# Designing a minibinder against a Variovorax Rieske protein

Our target is a Rieske (2Fe-2S) protein from an unclassified Variovorax.

Target sequence: MNSLRWISLPGFAPPQAGTRRFLRVEDRSLLVFCIDDVMHAIEDGCPHAGASFFGASLEGCVVKCPAHGLRFDLRTGCMVGGPGLKLKKLPIVFVDGTWRVAFDESPA

Starting binder: SPYSDEENADFAYEFAKENGASESTYDMVEHYSEKYIKEKKKEGASDEEIEKLKKKFNGYLKEIKEELKKQNQ

Folding the sequences together gives this model.
Amino acid sequence: MNSLRWISLPGFAPPQAGTRRFLRVEDRSLLVFCIDDVMHAIEDGCPHAGASFFGASLEGCVVKCPAHGLRFDLRTGCMVGGPGLKLKKLPIVFVDGTWRVAFDESPA
Amino acid sequence: SPYSDEENADFAYEFAKENGASESTYDMVEHYSEKYIKEKKKEGASDEEIEKLKKKFNGYLKEIKEELKKQNQ
């Protein structure tokens, strides 16, 4: 069963290498990182307490929450050092000249 | 401790002041301030409190927009 809903991002310019960009899509907050020419999209906000990752330090693919220092791997969304919290990773692709992002609409 | 939507909006404004305004910082202030105000209304905040918050965040947005205009000249 396919629960992904794809949304086109007309006019989206990917961030420069090593940088990130914040954007609103349907009242959701997205943060897109460019690391080694790979785009990583998440819904913004640390799953622990809601702090934005926009200014968070980034080492390789690991982003560090500015509020409490929890570390997350952007490749998997998983917290470093243990199970539990996960980033809300979103698929992001470039198809037919347009960037698109997918929201997971599966029931909990 | 929870990191409020107001704190995220404040951070984006300060980031823009320190590092230069961008569409990202404008969109962050707009998004998080709207979200915060909606929540305060649901919690029963007074009209006076809501107007004070709107004045604050509209001030942020105006400053960021003016800086973006200067960058485009």

Every structure and binding outcome here comes from prediction, and nothing has been measured.

## 1. Y3P and S24N

We begin with Y3P and S24N, and the variant is a far poorer predicted binder than the starting design, our first reference. Binder Tyr3, in a loop, lies against target Ala51 and Ala67 and makes a backbone hydrogen bond with Ala49. Binder Ser24, in helix 2, hydrogen-bonds to the backbone of target Phe22. Proline removes a backbone NH and asparagine needs more room, so either could explain why the variant cannot be placed reliably.

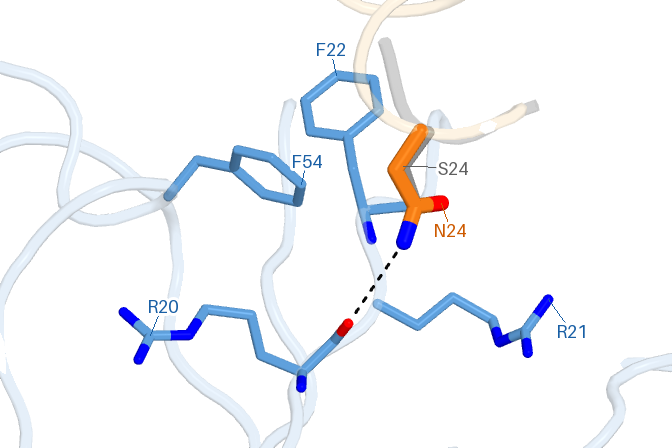
S24N near target Phe22 and Phe54, with the old side chain gray, the new one orange and target residues blue. Only one of the repeated predictions is pictured each time, with dashes for its possible hydrogen bonds; the text goes by what most predictions agree on, which may be fewer bonds.

## 2. F15M and M28Y

F15M with M28Y underperforms badly in silico. Binder Phe15, in helix 1, touches target Phe54, while binder Met28, in helix 2, touches both Phe22 and Phe54. We remove one ring and add another at this hydrophobic patch, perhaps spoiling the fit, and the docking becomes uncertain.

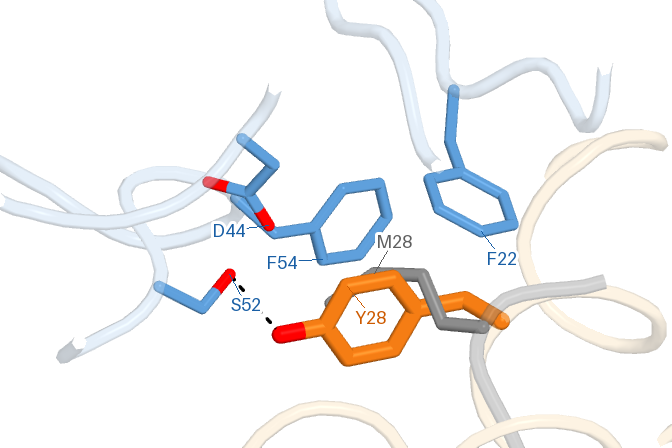
M28Y beside target Phe22 and Phe54.

## 3. N8M

N8M alone is predicted to be strongly deleterious. Binder Asn8, in helix 1, hydrogen-bonds to the backbone of target Gly50 and Ser52. Methionine cannot replace those bonds, which probably explains why no dependable binding mode remains.

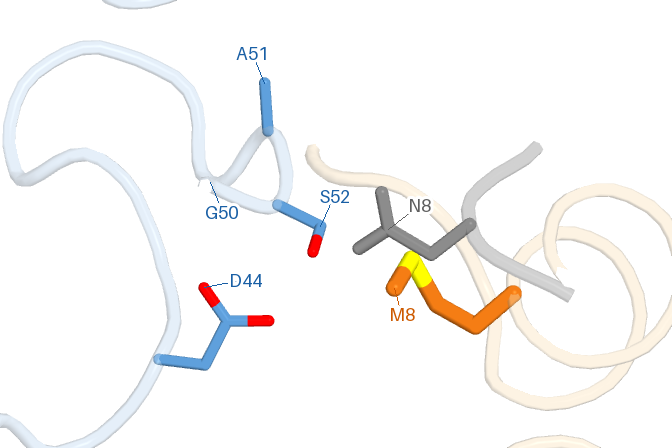
N8M beside target Gly50, Ala51 and Ser52.

## 4. S24V and D27I

Next come S24V and D27I, giving a much poorer predicted binder. Both helix 2 positions touch target Phe22, yet making them hydrophobic leaves the placement unresolved. Valine lacks serine's hydroxyl for bonding to the target backbone, though isoleucine may share the blame.

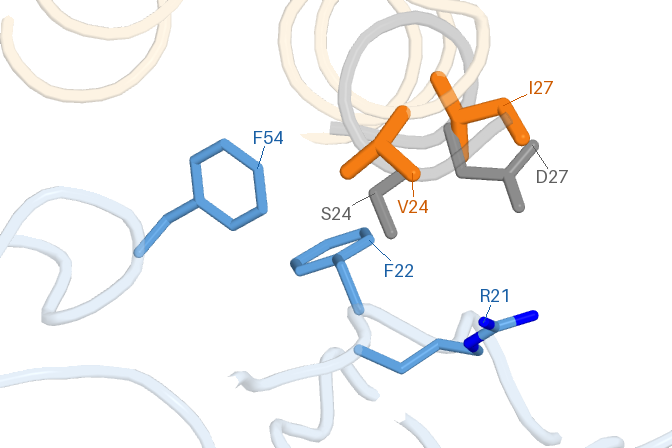
S24V and D27I near target Phe22 and Phe54.

## 5. E30L

E30L outperforms the reference in silico. Binder Glu30, in helix 2, forms a salt bridge with target Arg24; leucine rests against that arginine instead. Binder Glu34 also pairs with Arg24, so nonpolar contact may be worth more than a second charge. Although binder Phe11 loses touch with target Phe54, this becomes our reference.

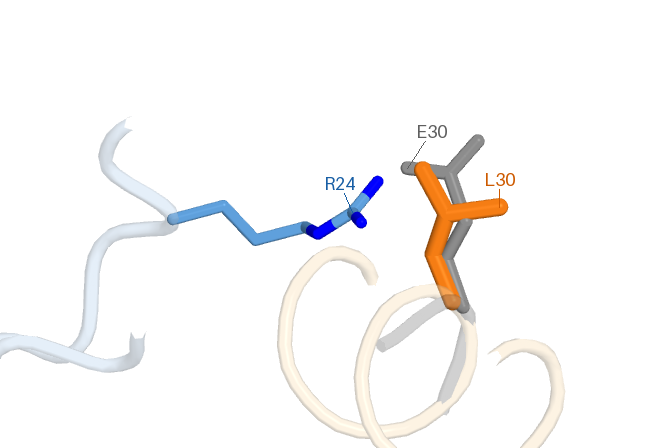
E30L beside target Arg24.

## 6. Y3F and D5Y

With Y3F and D5Y we get a better predicted binder. Binder Phe3 keeps tyrosine's contacts with target Ala51 and Ala67, adds Gly50, and restores the backbone bond to Ala49, which is missing in the current reference. A ring without a hydroxyl may settle more closely on these small residues. Position 5, in helix 1, makes no lasting target contact before or after, but we cannot separate the edits. Both carry forward.

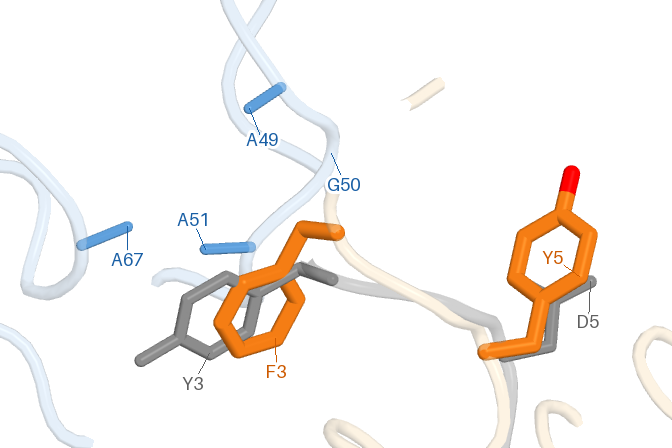
Y3F and D5Y, shown with target Ala49, Gly50, Ala51 and Ala67.

## 7. E14D and H31N

E14D plus H31N is predicted to be deleterious. Binder position 14, in helix 1, has no steady target contact with either side chain. Binder His31, in helix 2, spans target Phe22, Arg24, Arg28 and Ser29. Asparagine hydrogen-bonds to Ser29 but no longer reaches Arg28, so losing the ring's breadth is a plausible cost.

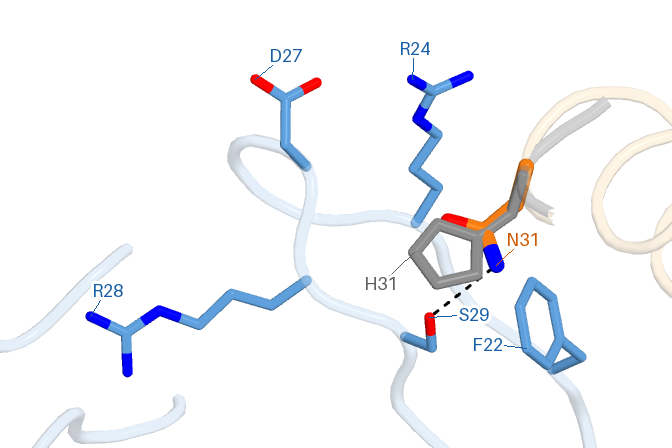
H31N among target Phe22, Arg24, Arg28 and Ser29.

## 8. N8R and M28E

Combining N8R and M28E makes a far poorer predicted binder. Arginine replaces the compact amide that bonds to the target's loop, and glutamate brings charge to target Phe22 and Phe54. Either could account for the lack of a trustworthy complex.

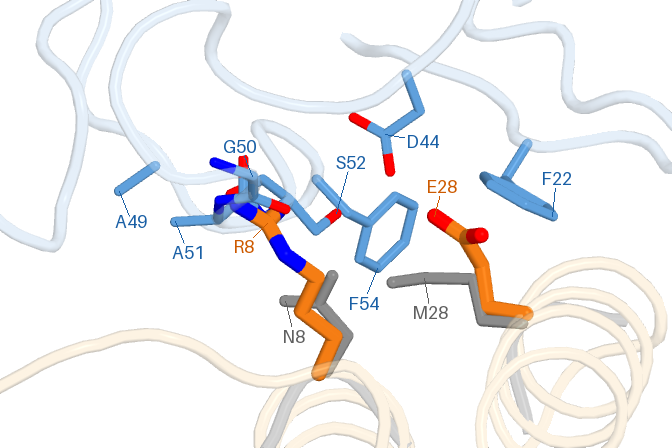
N8R and M28E overlaid on the earlier design's pose, near target Phe22, Gly50, Ser52 and Phe54.

## 9. D27E and L30E

The D27E and L30E variant underperforms in silico. Binder Asp27 touches target Phe22 and Arg24, whereas glutamate keeps only Phe22. Glu30, back in place of leucine, merely grazes Arg24. Binder Glu34 also comes near the target's own Asp27, a likely repulsion. Together these may outweigh a hydrogen bond gained between binder His31 and target Arg24.

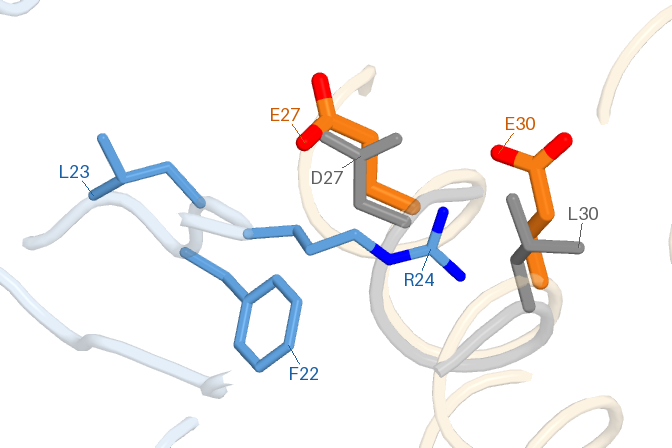
D27E and L30E near target Phe22 and Arg24.

## 10. F3T and M28E

F3T together with M28E is predicted to be highly deleterious. Threonine offers less surface than binder Phe3 for covering target Ala51 and Ala67, and glutamate again replaces the methionine against the target's aromatic pair. The placement is unreliable, and we cannot single out either edit.

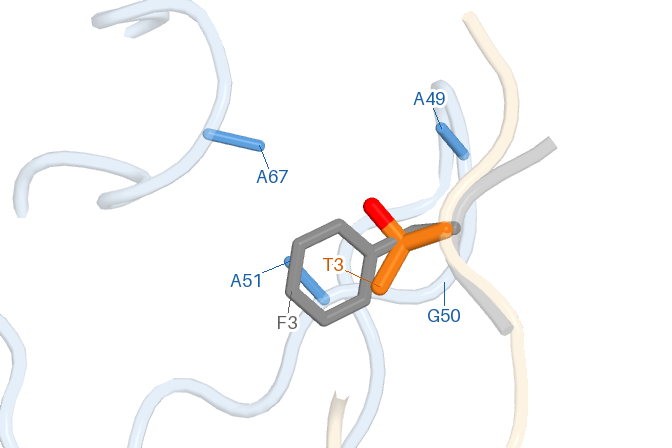
F3T beside target Ala49, Gly50, Ala51 and Ala67.

## 11. H31F

H31F is predicted to be neutral. Phenylalanine keeps histidine's neighbors and adds target Asp27, while binder Tyr32 gains a hydrogen bond to target Ser29. Meanwhile, binder Leu30 loses target Arg24. These changes may cancel, and the reference stays as it is.

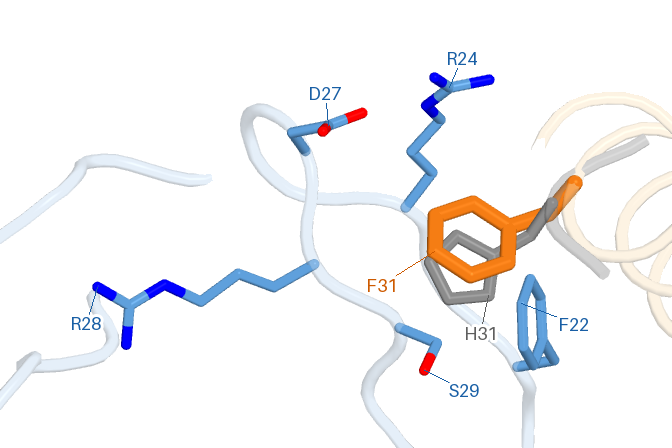
H31F among target Phe22, Arg24, Asp27, Arg28 and Ser29.

## 12. F11R

F11R yields a poorer predicted binder. Binder Phe11, in helix 1, lies against target Gly55; arginine gives that up and only brushes Pro66. Binder His31 gains hydrogen bonds to target Arg24 and Ser29, but apparently these cannot make up for a flat ring over the glycine.

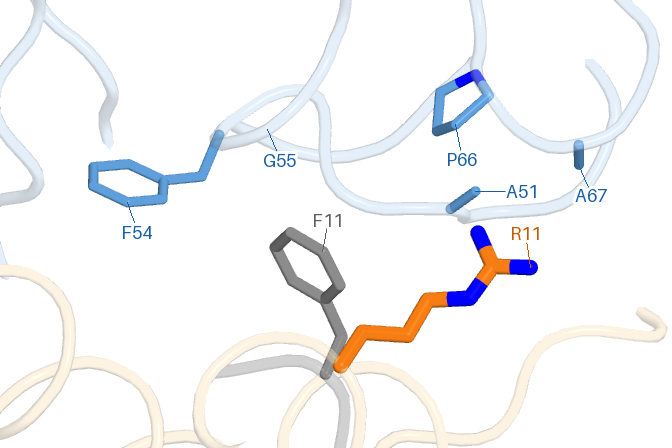
F11R near target Phe54, Gly55 and Pro66.

## 13. H31E

H31E severely underperforms in silico. You might expect glutamate to suit target Arg24 and Arg28, but no credible docking emerges. The pocket also holds target Phe22, with target Asp27 close by, so it seems to want a ring more than a negative charge.

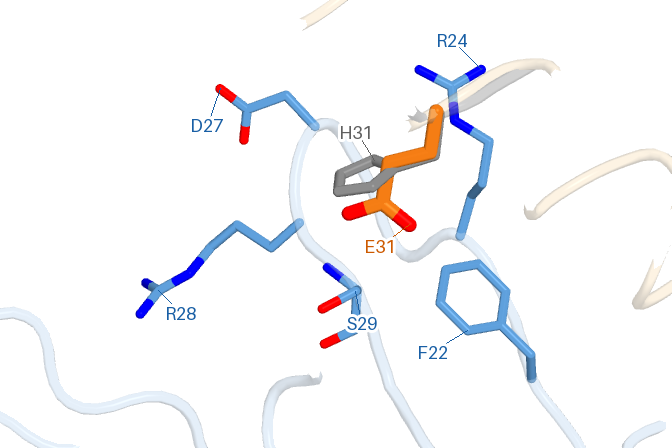
H31E overlaid on the earlier design's pose, among target Phe22, Arg24, Asp27 and Arg28.

## 14. M28R and E34K

M28R and E34K produce a much poorer predicted binder, with no well-defined position on the target. Arginine puts charge where binder Met28 meets target Phe22 and Phe54. Lysine, in helix 2, turns binder Glu34's salt bridge with target Arg24 into a potential repulsion. Both are plausible culprits.

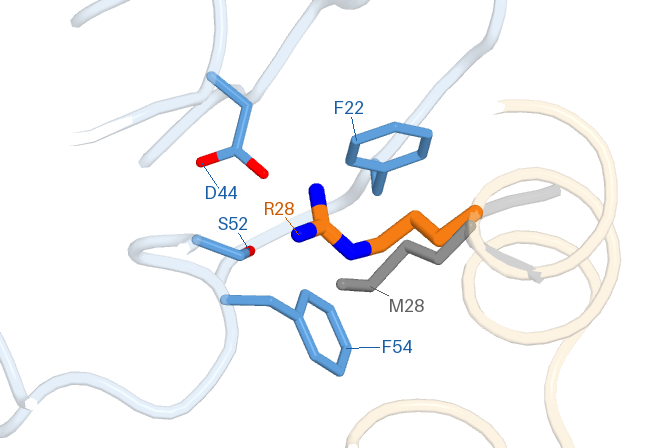
M28R overlaid on the earlier design's pose, beside target Phe22 and Phe54.

## 15. S1N and D27Y

S1N with D27Y is predicted to be strongly deleterious. Binder Ser1, in the opening loop, hydrogen-bonds to the backbone of target Ala49; asparagine only skims Ala49 and His68. Binder Tyr27 keeps target Phe22 but loses Arg24, and binder Glu34 again approaches target Asp27. Binder His31 gains a hydrogen bond to target Arg24, which apparently does not compensate.

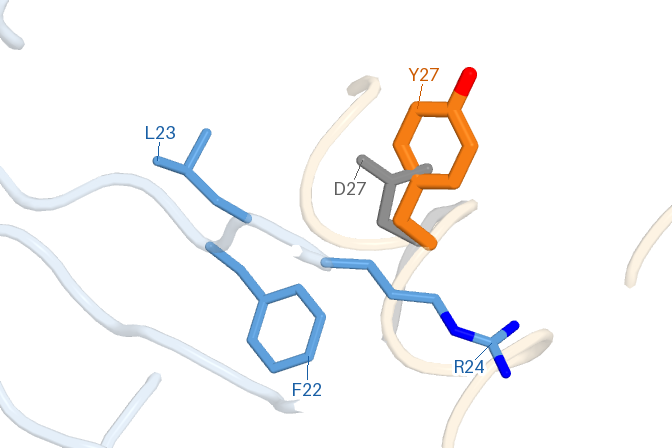
D27Y near target Phe22 and Arg24.

## 16. E7D and H31F

E7D paired with H31F outperforms the reference in silico. Binder Phe31 again adds target Asp27, with the same gain at binder Tyr32 and loss at Leu30. Binder position 7, in helix 1, makes no sustained target contact as glutamate or aspartate. Since H31F alone is neutral, E7D seems to matter, but the contacts do not tell us how. We keep both.

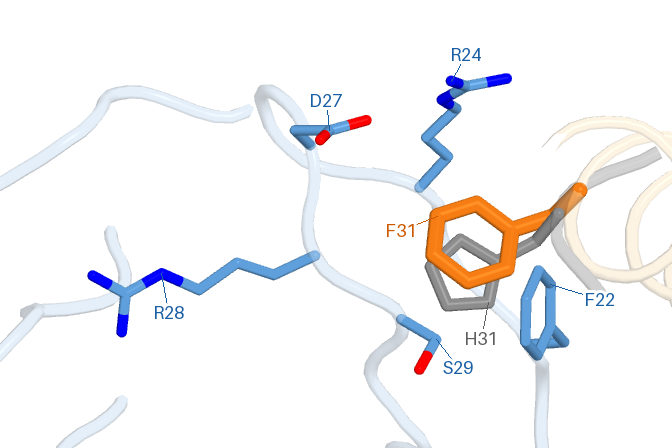
H31F surrounded by target Phe22, Arg24, Asp27, Arg28 and Ser29.

## The resulting design

Our best design carries Y3F, D5Y, E7D, E30L and H31F. It is a far better predicted binder than the starting design, with a confidently modelled interface.

Final binder: SPFSYEDNADFAYEFAKENGASESTYDMVLFYSEKYIKEKKKEGASDEEIEKLKKKFNGYLKEIKEELKKQNQ

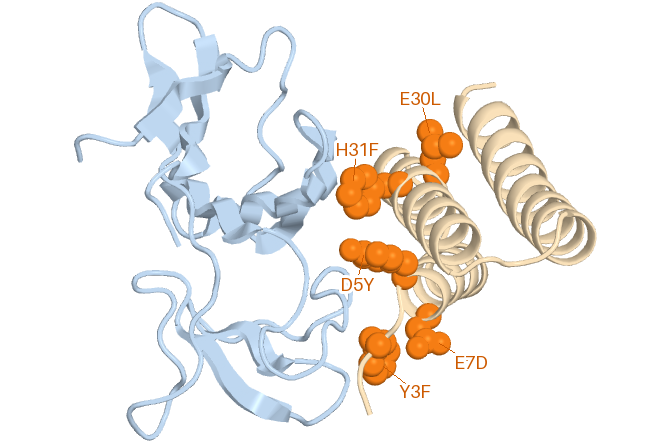
The final complex, with the target pale blue, the binder pale orange and side chains that differ from the start as orange spheres.

## What this target wants

The predictions favor hydrophobic cover for target Phe22, Phe54 and Gly55, supplied by binder Phe11, Phe15 and Met28. They also favor a ring at binder position 3, over the target's Ala49 to Ala51 loop, and another at 31, between target Phe22 and Arg28.

Around these, the favored design keeps small polar residues, binder Asn8 and Ser24, bonded to the target backbone. Binder Tyr32 hydrogen-bonds to target Ser29 and Asp44, and binder Glu34 and Lys35 pair with target Arg24 and Asp27, respectively. At binder position 30, leucine fares better than glutamate, although its Arg24 contact does not persist.

Single edits argue against methionine at binder position 8, arginine at 11 and glutamate at 31. With less certainty, because the evidence comes from paired edits, the predictions also discourage charge or a large ring at 28, and replacing binder Ser24 or Asp27.